Engineer: What is the target, and where does the binder sit?

Analyst: It is a ferredoxin, a small iron-sulfur electron carrier, from the Bacteroidota/Chlorobiota group. The binder, a nanobody, is modelled on a site made mostly of loops, where hydrophobic and acidic side chains lie together. All structures and binding effects here are predictions from model-generated interfaces, not measurements.

Engineer: The target sequence is: MAYIVAEPCVGCTFTDCVEVCPVDCFYVGPNFIVIHPDECIDCNACVPVCPVEAIYPEDELPEKWAHYAEWNAYLAPRWQALGHNLIEKRPESPPATDLSCAERPRSETDILTWEDDVQDEPGT

The starting nanobody is: QLQLVESGGGLVQAGGSMRLSCAASGSIIDYVMGWHRQAPGKQRELVAAIGKGTTVYDDSVKGRFTISRDNTKNTVYLQMNSLKVEDTAVYYCARHERHERGWDYWGQGTQVTVSS

Computed backbone of the complex, before any changes:
């Protein structure tokens, strides 16, 4: 079973989830966080700690967010290859009591990638 | 090859306590260690895991079970309190290397039987 970070995380990136992950399977982009589906041990610990309830097991993921399953599986190995493993809460992330990032218009839910992904530099 | 050997299982009355041990033949300090269980006719499920100073528990055992480890003895423990008949299973110790798929070493298992 996979665990999936969905739309509520976009633009928030609280990173509280990583502090309870025993296996460090989270990877971070400029405005989003993903779970590597192969590295996750399916412990569910991250689900209740997310301030915006962005994380779901695959069988509980709302249909409107089904495409985030593919986004997590696609982005995690790419951000891993770029060295963006998230292993501790980031100091620039909001405290769990500040939900102002969740008040954004839905038009601001585009997932940003790292500049290296956009430039598509040859891998060797 | 790493070997994991579980011990401490047996018969216990409901409401009782039991402590399982998992002795490793090599160092476990840099690894995630886990306890799994498999009841008859059911799939093996994760019970608890201990990693980078973080412990996680299945909801059915939270508050009753405690995972711990002694790195000087290369041993992982599962303290099981307030045992229920539903906890009856073979309990397995396993090792996970971060950023790898799945659990790479397993013990032989130890039977825990909770009688009513």
């Amino acid at each position: 079973m996979a665990y999936i970070v969905a739309e509520p995380c976009v633009g928030c990136t609280f990173t509280d989830c990583v502090e309870v992950c025993p296996v460090d399977c989270f990877y971070v982009g400029p405005n989003f966080i993903v779970i590597h589906p192969d590295e996750c041990i399916d412990c569910n610990a991250c689900v209740p700690v997310c301030p915006v309830e962005a994380i779901y097991p695959e069988d509980e993921l709302p249909e409107k967010w089904a495409h985030y399953a593919e986004w997590n599986a696609y982005l995690a190995p790419r951000w891993q290859a770029l060295g963006h493993n998230l292993i501790e809460k980031r100091p620039e992330s909001p405290p769990a009591t500040d939900l102002s990032c969740a008040e954004r218009p839905r038009s601001e839910t585009d997932i940003l990638t790292w500049e290296d992904d956009v430039q598509d530099e040859p891998g060797t | 090859q790493l070997q994991l050997v579980e011990s401490g299982g047996g018969l216990v009355q409901a409401g009782g306590s039991m402590r399982l041990s998992c002795a490793a033949s090599g160092s476990i300090i840099d690894y995630v260690m886990g306890w799994h269980r498999q009841a008859p006719g059911k799939q093996r499920e994760l019970v608890a895991a201990i990693g980078k100073g973080t412990t996680v528990y299945d909801d059915s055992v939270k508050g009753r079970f405690t995972i711990s480890r002694d790195n000087t003895k290369n041993t992982v423990y599962l303290q099981m309190n307030s045992l229920k008949v539903e906890d009856t299973a073979v309990y397995y110790c396993a090792r996970h290397e971060r950023h790898e798929r799945g659990w790479d070493y397993w013990g032989q298992g130890t039977q825990v039987t909770v009688s009513s």

How do they meet?

Analyst: Numbering is sequential along each chain, with no antibody scheme. The binder's CDR2 lies around target Pro22, CDR1 touches Val23, and CDR3 covers Val23, Ile41 and the acidic Asp24, Asp38 and Glu39.

Engineer: What do the binder replacements Gly51Asn and Trp103Tyr do?

Analyst: The modelled interface deteriorates sharply, so the start remains the current lead. Gly51 in CDR2 grazes target Pro22, and Trp103 in CDR3 rests on target Ile41. The variant has no reliable pose, leaving crowding by asparagine and poorer coverage by tyrosine as possibilities only.

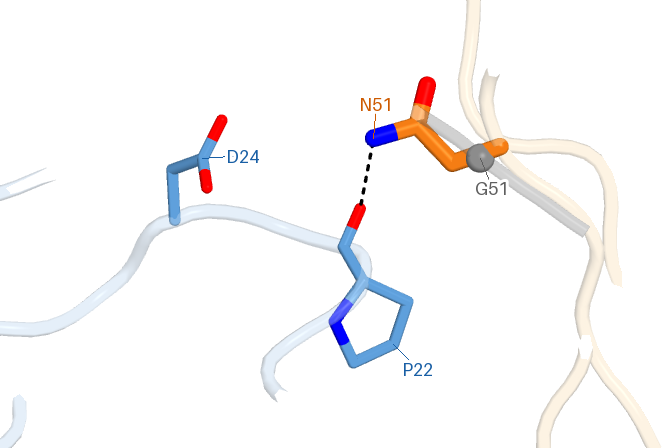
Gly51Asn near target Pro22 and Asp24, with the old side chain gray, the new one orange and target residues blue. In every panel, a dashed line is a polar contact in that particular model; the text goes by what most predictions agree on, which may be fewer bonds.

Engineer: And Thr54Ala with Arg98Lys?

Analyst: Predicted affinity decreases. Thr54 in CDR2 lies against target Val20 and Pro22, while Arg98 in CDR3 contacts target Val23 and forms a salt bridge with Asp24. Smaller side chains may weaken both contacts, but the variant cannot be placed with confidence.

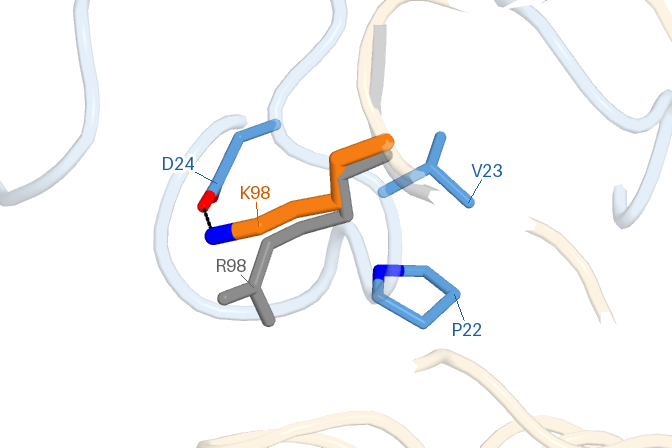
Arg98Lys beside target Pro22, Val23 and Asp24.

Engineer: What about Lys52Val and Thr54Trp in CDR2?

Analyst: The pair is predicted to be strongly deleterious. Valine cannot keep Lys52's salt bridge to target Asp24, and tryptophan may be too bulky beside target Val20 and Pro22. No dependable pose emerges to check either idea.

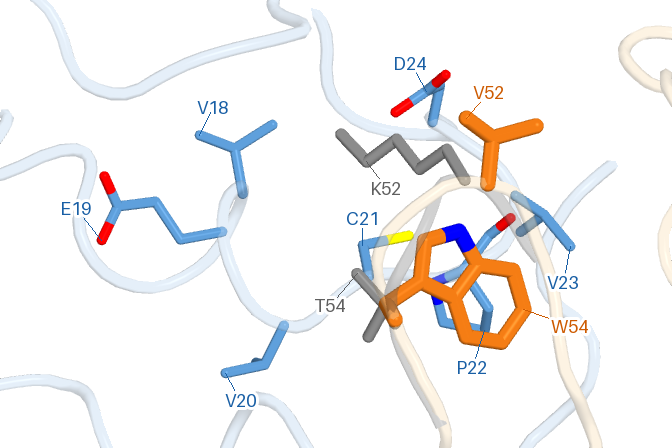
Thr54Trp and Lys52Val, laid onto the earlier design's pose, along target Val18 to Asp24.

Engineer: How do Gly51Ala and Gly53Lys fare?

Analyst: The modelled interface improves, and this becomes the current lead. Ala51 settles against target Pro22. Gly53 has no stable contact, whereas Lys53 hydrogen-bonds to the backbone of target Val18 and Ile87 and pairs with Asp24. Binder Lys52 loses its own bridge to that aspartate, and Thr54 leaves target Val20. The gains apparently outweigh the losses, though neither replacement is isolated.

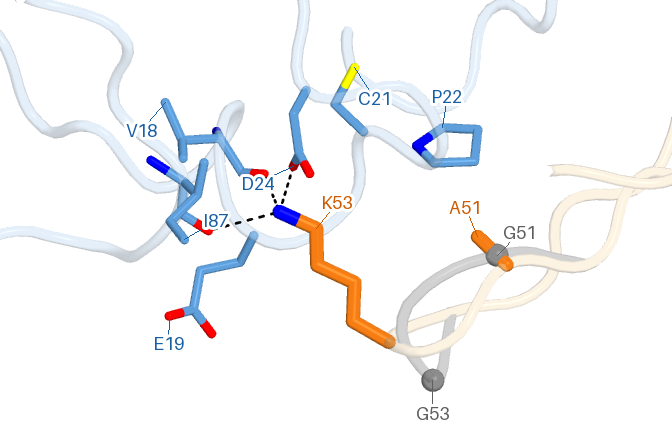
Gly53Lys and Gly51Ala among target Val18, Pro22, Asp24 and Ile87.

Engineer: What follows from Ala51Gly with Val56Gly?

Analyst: Predicted affinity decreases greatly. In the current lead, Ala51 meets target Pro22, and Val56 in CDR2 covers target Pro22, Cys43 and Ala45. With both side chains gone, the pose changes: Gly51 only brushes target Glu19, and Gly56 skims target Pro48 and Val49. The lost hydrophobic packing probably helps position the binder.

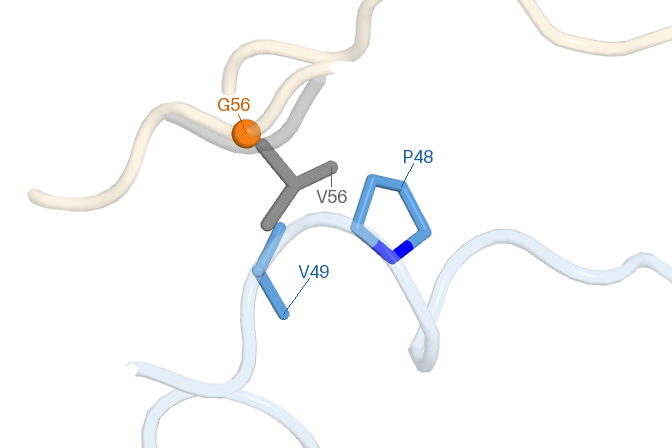
Val56Gly near target Pro48 and Val49, with the old binder laid onto the new pose.

Engineer: And Ala51Ser alone?

Analyst: It is predicted to be beneficial and joins Lys53 in the current lead. Serine sits against target Pro22 as alanine does, so the contacts do not explain the gain. It stays small while adding a hydroxyl, which may suit the nearby backbone.

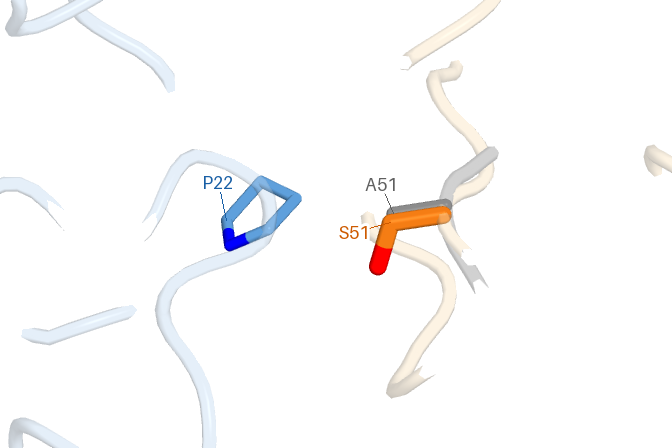
Ala51Ser beside target Pro22.

Engineer: This round combines Ser51Phe and Arg101His. What happens?

Analyst: The modelled interface deteriorates severely, with no trustworthy pose. Phenylalanine may not fit where serine meets target Pro22. In CDR3, the shorter, mostly uncharged histidine is unlikely to preserve Arg101's salt bridge to target Asp38. Either could contribute.

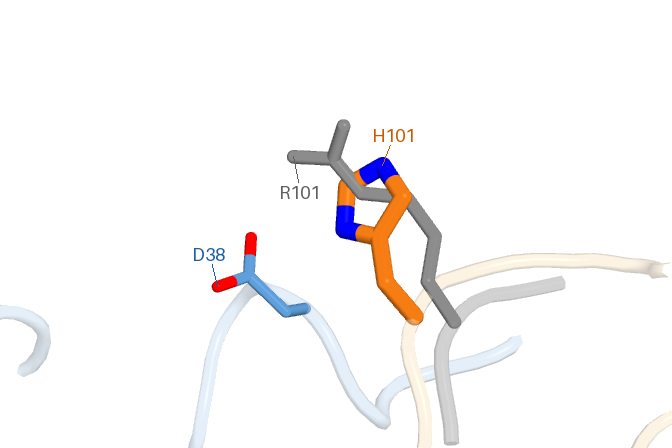
Arg101His beside target Asp38.

Engineer: What does Lys53Tyr do?

Analyst: Predicted affinity decreases. In the current lead, Lys53 hydrogen-bonds to the backbone of target Val18, Cys21 and Ile87, lies along Glu19 and pairs with Asp24. Tyrosine holds no lasting contact, and binder His99 also loses its hydrogen bond to target Asn85.

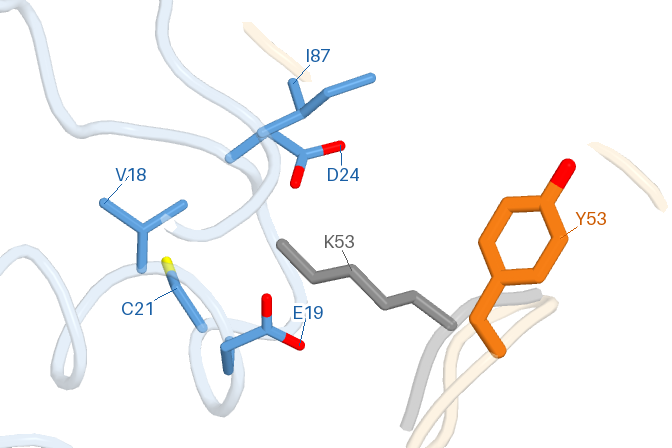
Lys53Tyr among target Val18, Glu19, Cys21, Asp24 and Ile87.

Engineer: And Lys53Trp?

Analyst: That is predicted to be strongly deleterious. Tryptophan likewise keeps none of lysine's contacts. Both results suggest that this spot favors a flexible, positively charged side chain that can reach several oxygen atoms at once.

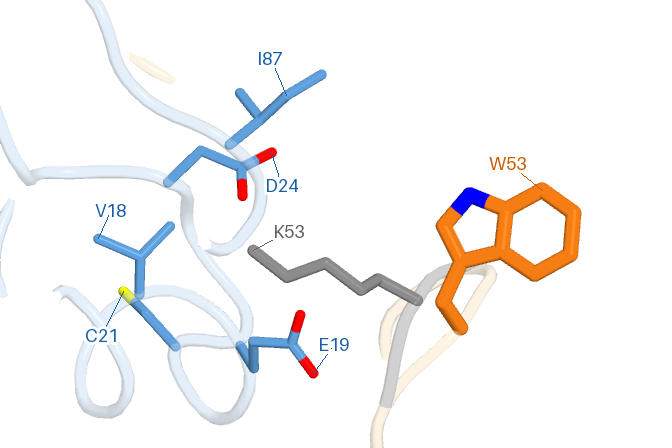
Lys53Trp among target Val18, Glu19, Cys21, Asp24 and Ile87.

Engineer: How about Val32Ile in CDR1?

Analyst: It is predicted to be neutral and is not carried forward. Both side chains rest on target Val23, and the extra carbon finds no new partner.

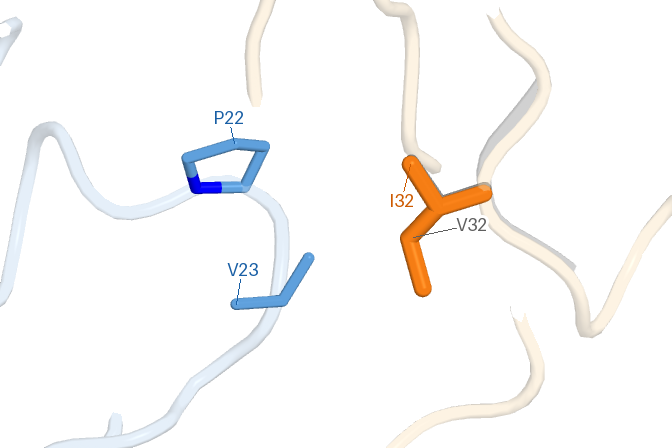
Val32Ile near target Pro22 and Val23.

Engineer: What comes of Glu100Tyr with Arg101Lys in CDR3?

Analyst: Predicted affinity is about unchanged, so the current lead stands. Binder position 100 only skirts target Asp38 and Glu39 with either side chain. Lys101 keeps arginine's packing and salt bridge with target Asp38.

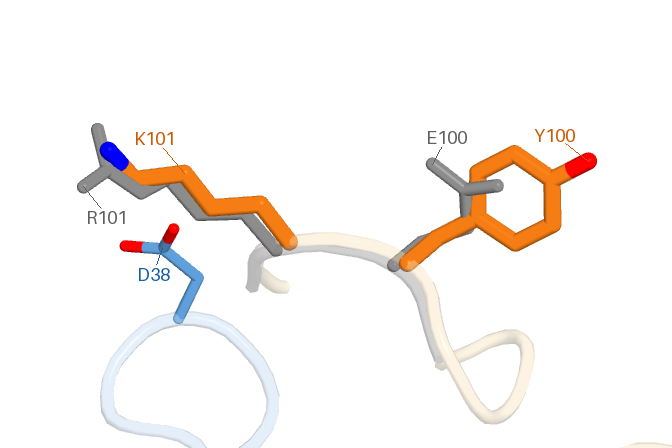
Arg101Lys and Glu100Tyr near target Asp38.

Engineer: And Ser51Gly with His99Gly?

Analyst: The modelled interface deteriorates markedly. His99 in CDR3 lies against target Asp24 and Glu39 and hydrogen-bonds to Tyr27, Glu39 and Asn85, whereas glycine merely grazes Glu39. Gly51 scarcely reaches target Pro22, and binder Lys53 loses its bond to target Cys21. Both replacements strip contacts, so their shares cannot be separated.

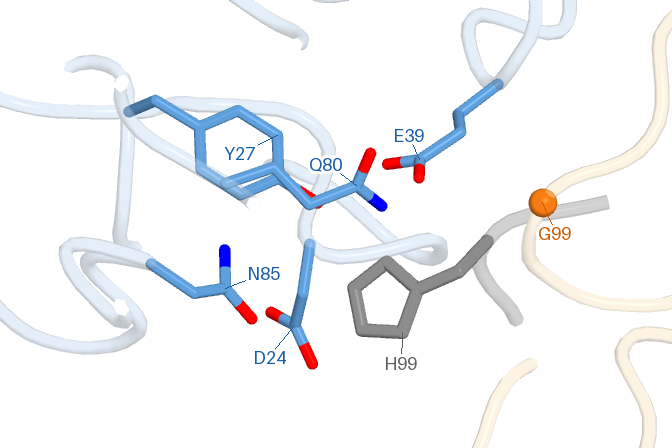
His99Gly among target Asp24, Tyr27, Glu39, Gln80 and Asn85.

Engineer: What if Arg101Lys comes with Gly102His?

Analyst: That combination is predicted to be deleterious. Lys101 still touches target Asp38, but without the salt bridge. Gly102 brushes that aspartate, and histidine adds only a faint contact with target Cys40. Since lysine is tolerated alongside Tyr100, His102 is the likelier cause, though it is not tested alone.

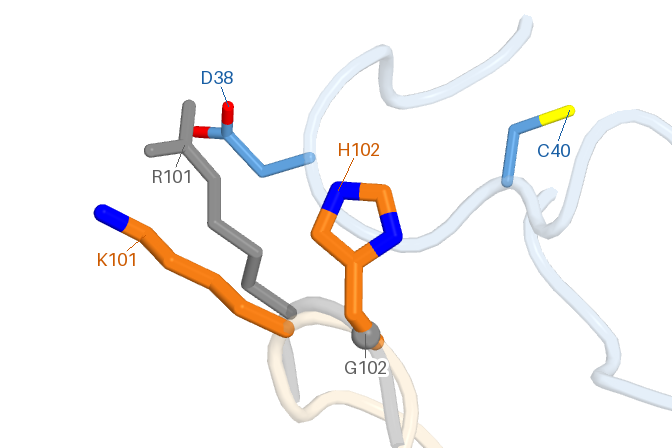
Arg101Lys and Gly102His near target Asp38 and Cys40.

Engineer: How does Thr54Met fare?

Analyst: Predicted affinity decreases. Methionine keeps the contacts that threonine makes with target Val20 and Pro22 in the current lead, and adds Cys21. Binder His96 gains target Glu39, and Gly102 gains a backbone hydrogen bond with target Asp38, but Val56 loses target Ala45. The longer side chain may shift the binder unfavorably, though the contacts give no clear explanation.

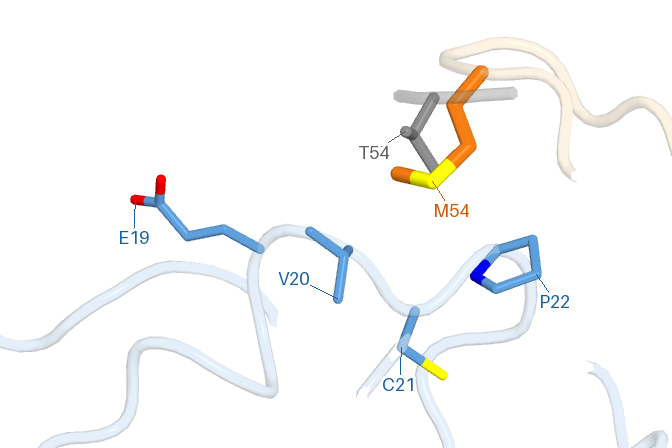
Thr54Met along target Glu19, Val20, Cys21 and Pro22.

Engineer: What about Lys52Asp with Arg101Gln?

Analyst: Predicted affinity increases, and both enter the current lead. Binder position 52 has no persistent target contact before or after. Gln101 stays against target Asp38 without the salt bridge, while binder Arg98 gains a hydrogen bond to the backbone of target Pro22. The loops may settle better, but neither replacement can take the credit alone.

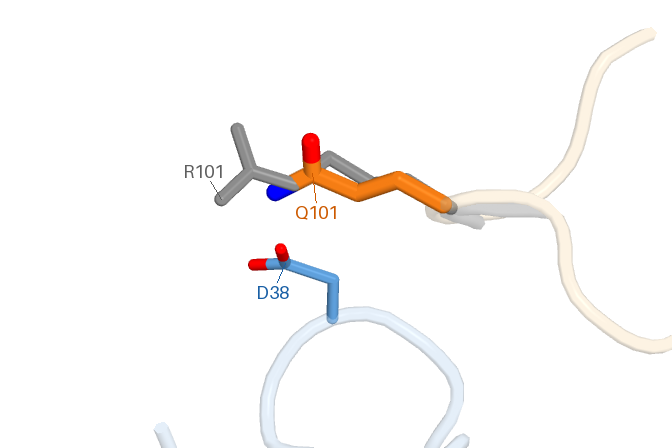
Arg101Gln beside target Asp38.

Engineer: And His96Thr in CDR3?

Analyst: The modelled interface deteriorates, so histidine stays. His96 spans target Val23 and Ile41, while threonine hardly reaches either, probably because it is too short.

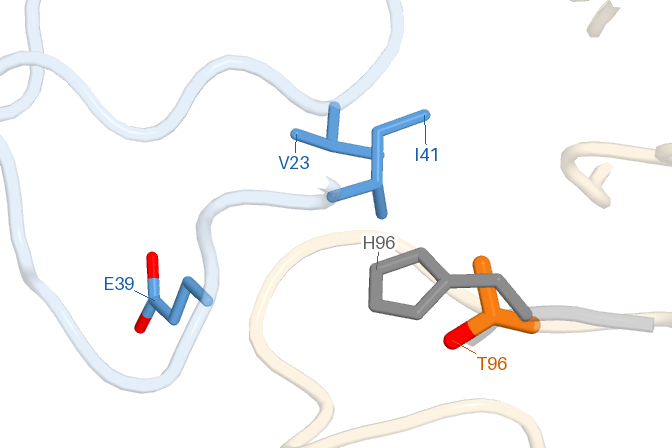
His96Thr near target Val23, Glu39 and Ile41.

Engineer: Which design ranks best overall?

Analyst: The one carrying Gly51Ser, Lys52Asp, Gly53Lys and Arg101Gln. Its interface is confidently modelled and ranks far above the start. Its sequence is: QLQLVESGGGLVQAGGSMRLSCAASGSIIDYVMGWHRQAPGKQRELVAAISDKTTVYDDSVKGRFTISRDNTKNTVYLQMNSLKVEDTAVYYCARHERHEQGWDYWGQGTQVTVSS

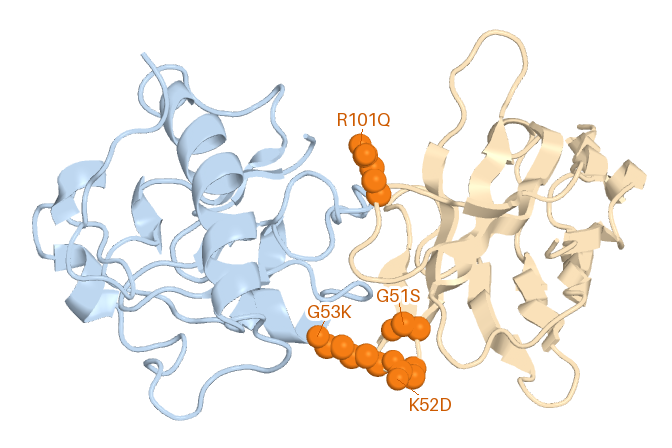
The whole final complex, with the target pale blue, the binder pale orange and side chains that differ from the start as orange spheres.

Engineer: So what does this target want from a binder?

Analyst: In CDR2, the predictions favor lysine at 53, reaching target Asp24 and the surrounding backbone. Around target Pro22 they favor compact side chains: valine at 56, threonine at 54 and serine at 51, which in the final model also hydrogen-bonds to that proline's backbone. In CDR3, they favor His96 across target Val23 and Ile41, Arg98 paired with target Asp24, His99 bonded to target Tyr27 and Glu39, and Trp103 on target Ile41. Support for binder positions 56, 98, 99 and 103 comes only from paired replacements.

The target's acidity does not call for positive charge everywhere, since the best design has none at 52 or 101. The models argue against aromatic rings at 53, methionine at 54, threonine at 96 and, less certainly, bulk at 51 or glycine in place of side chains that carry the interface.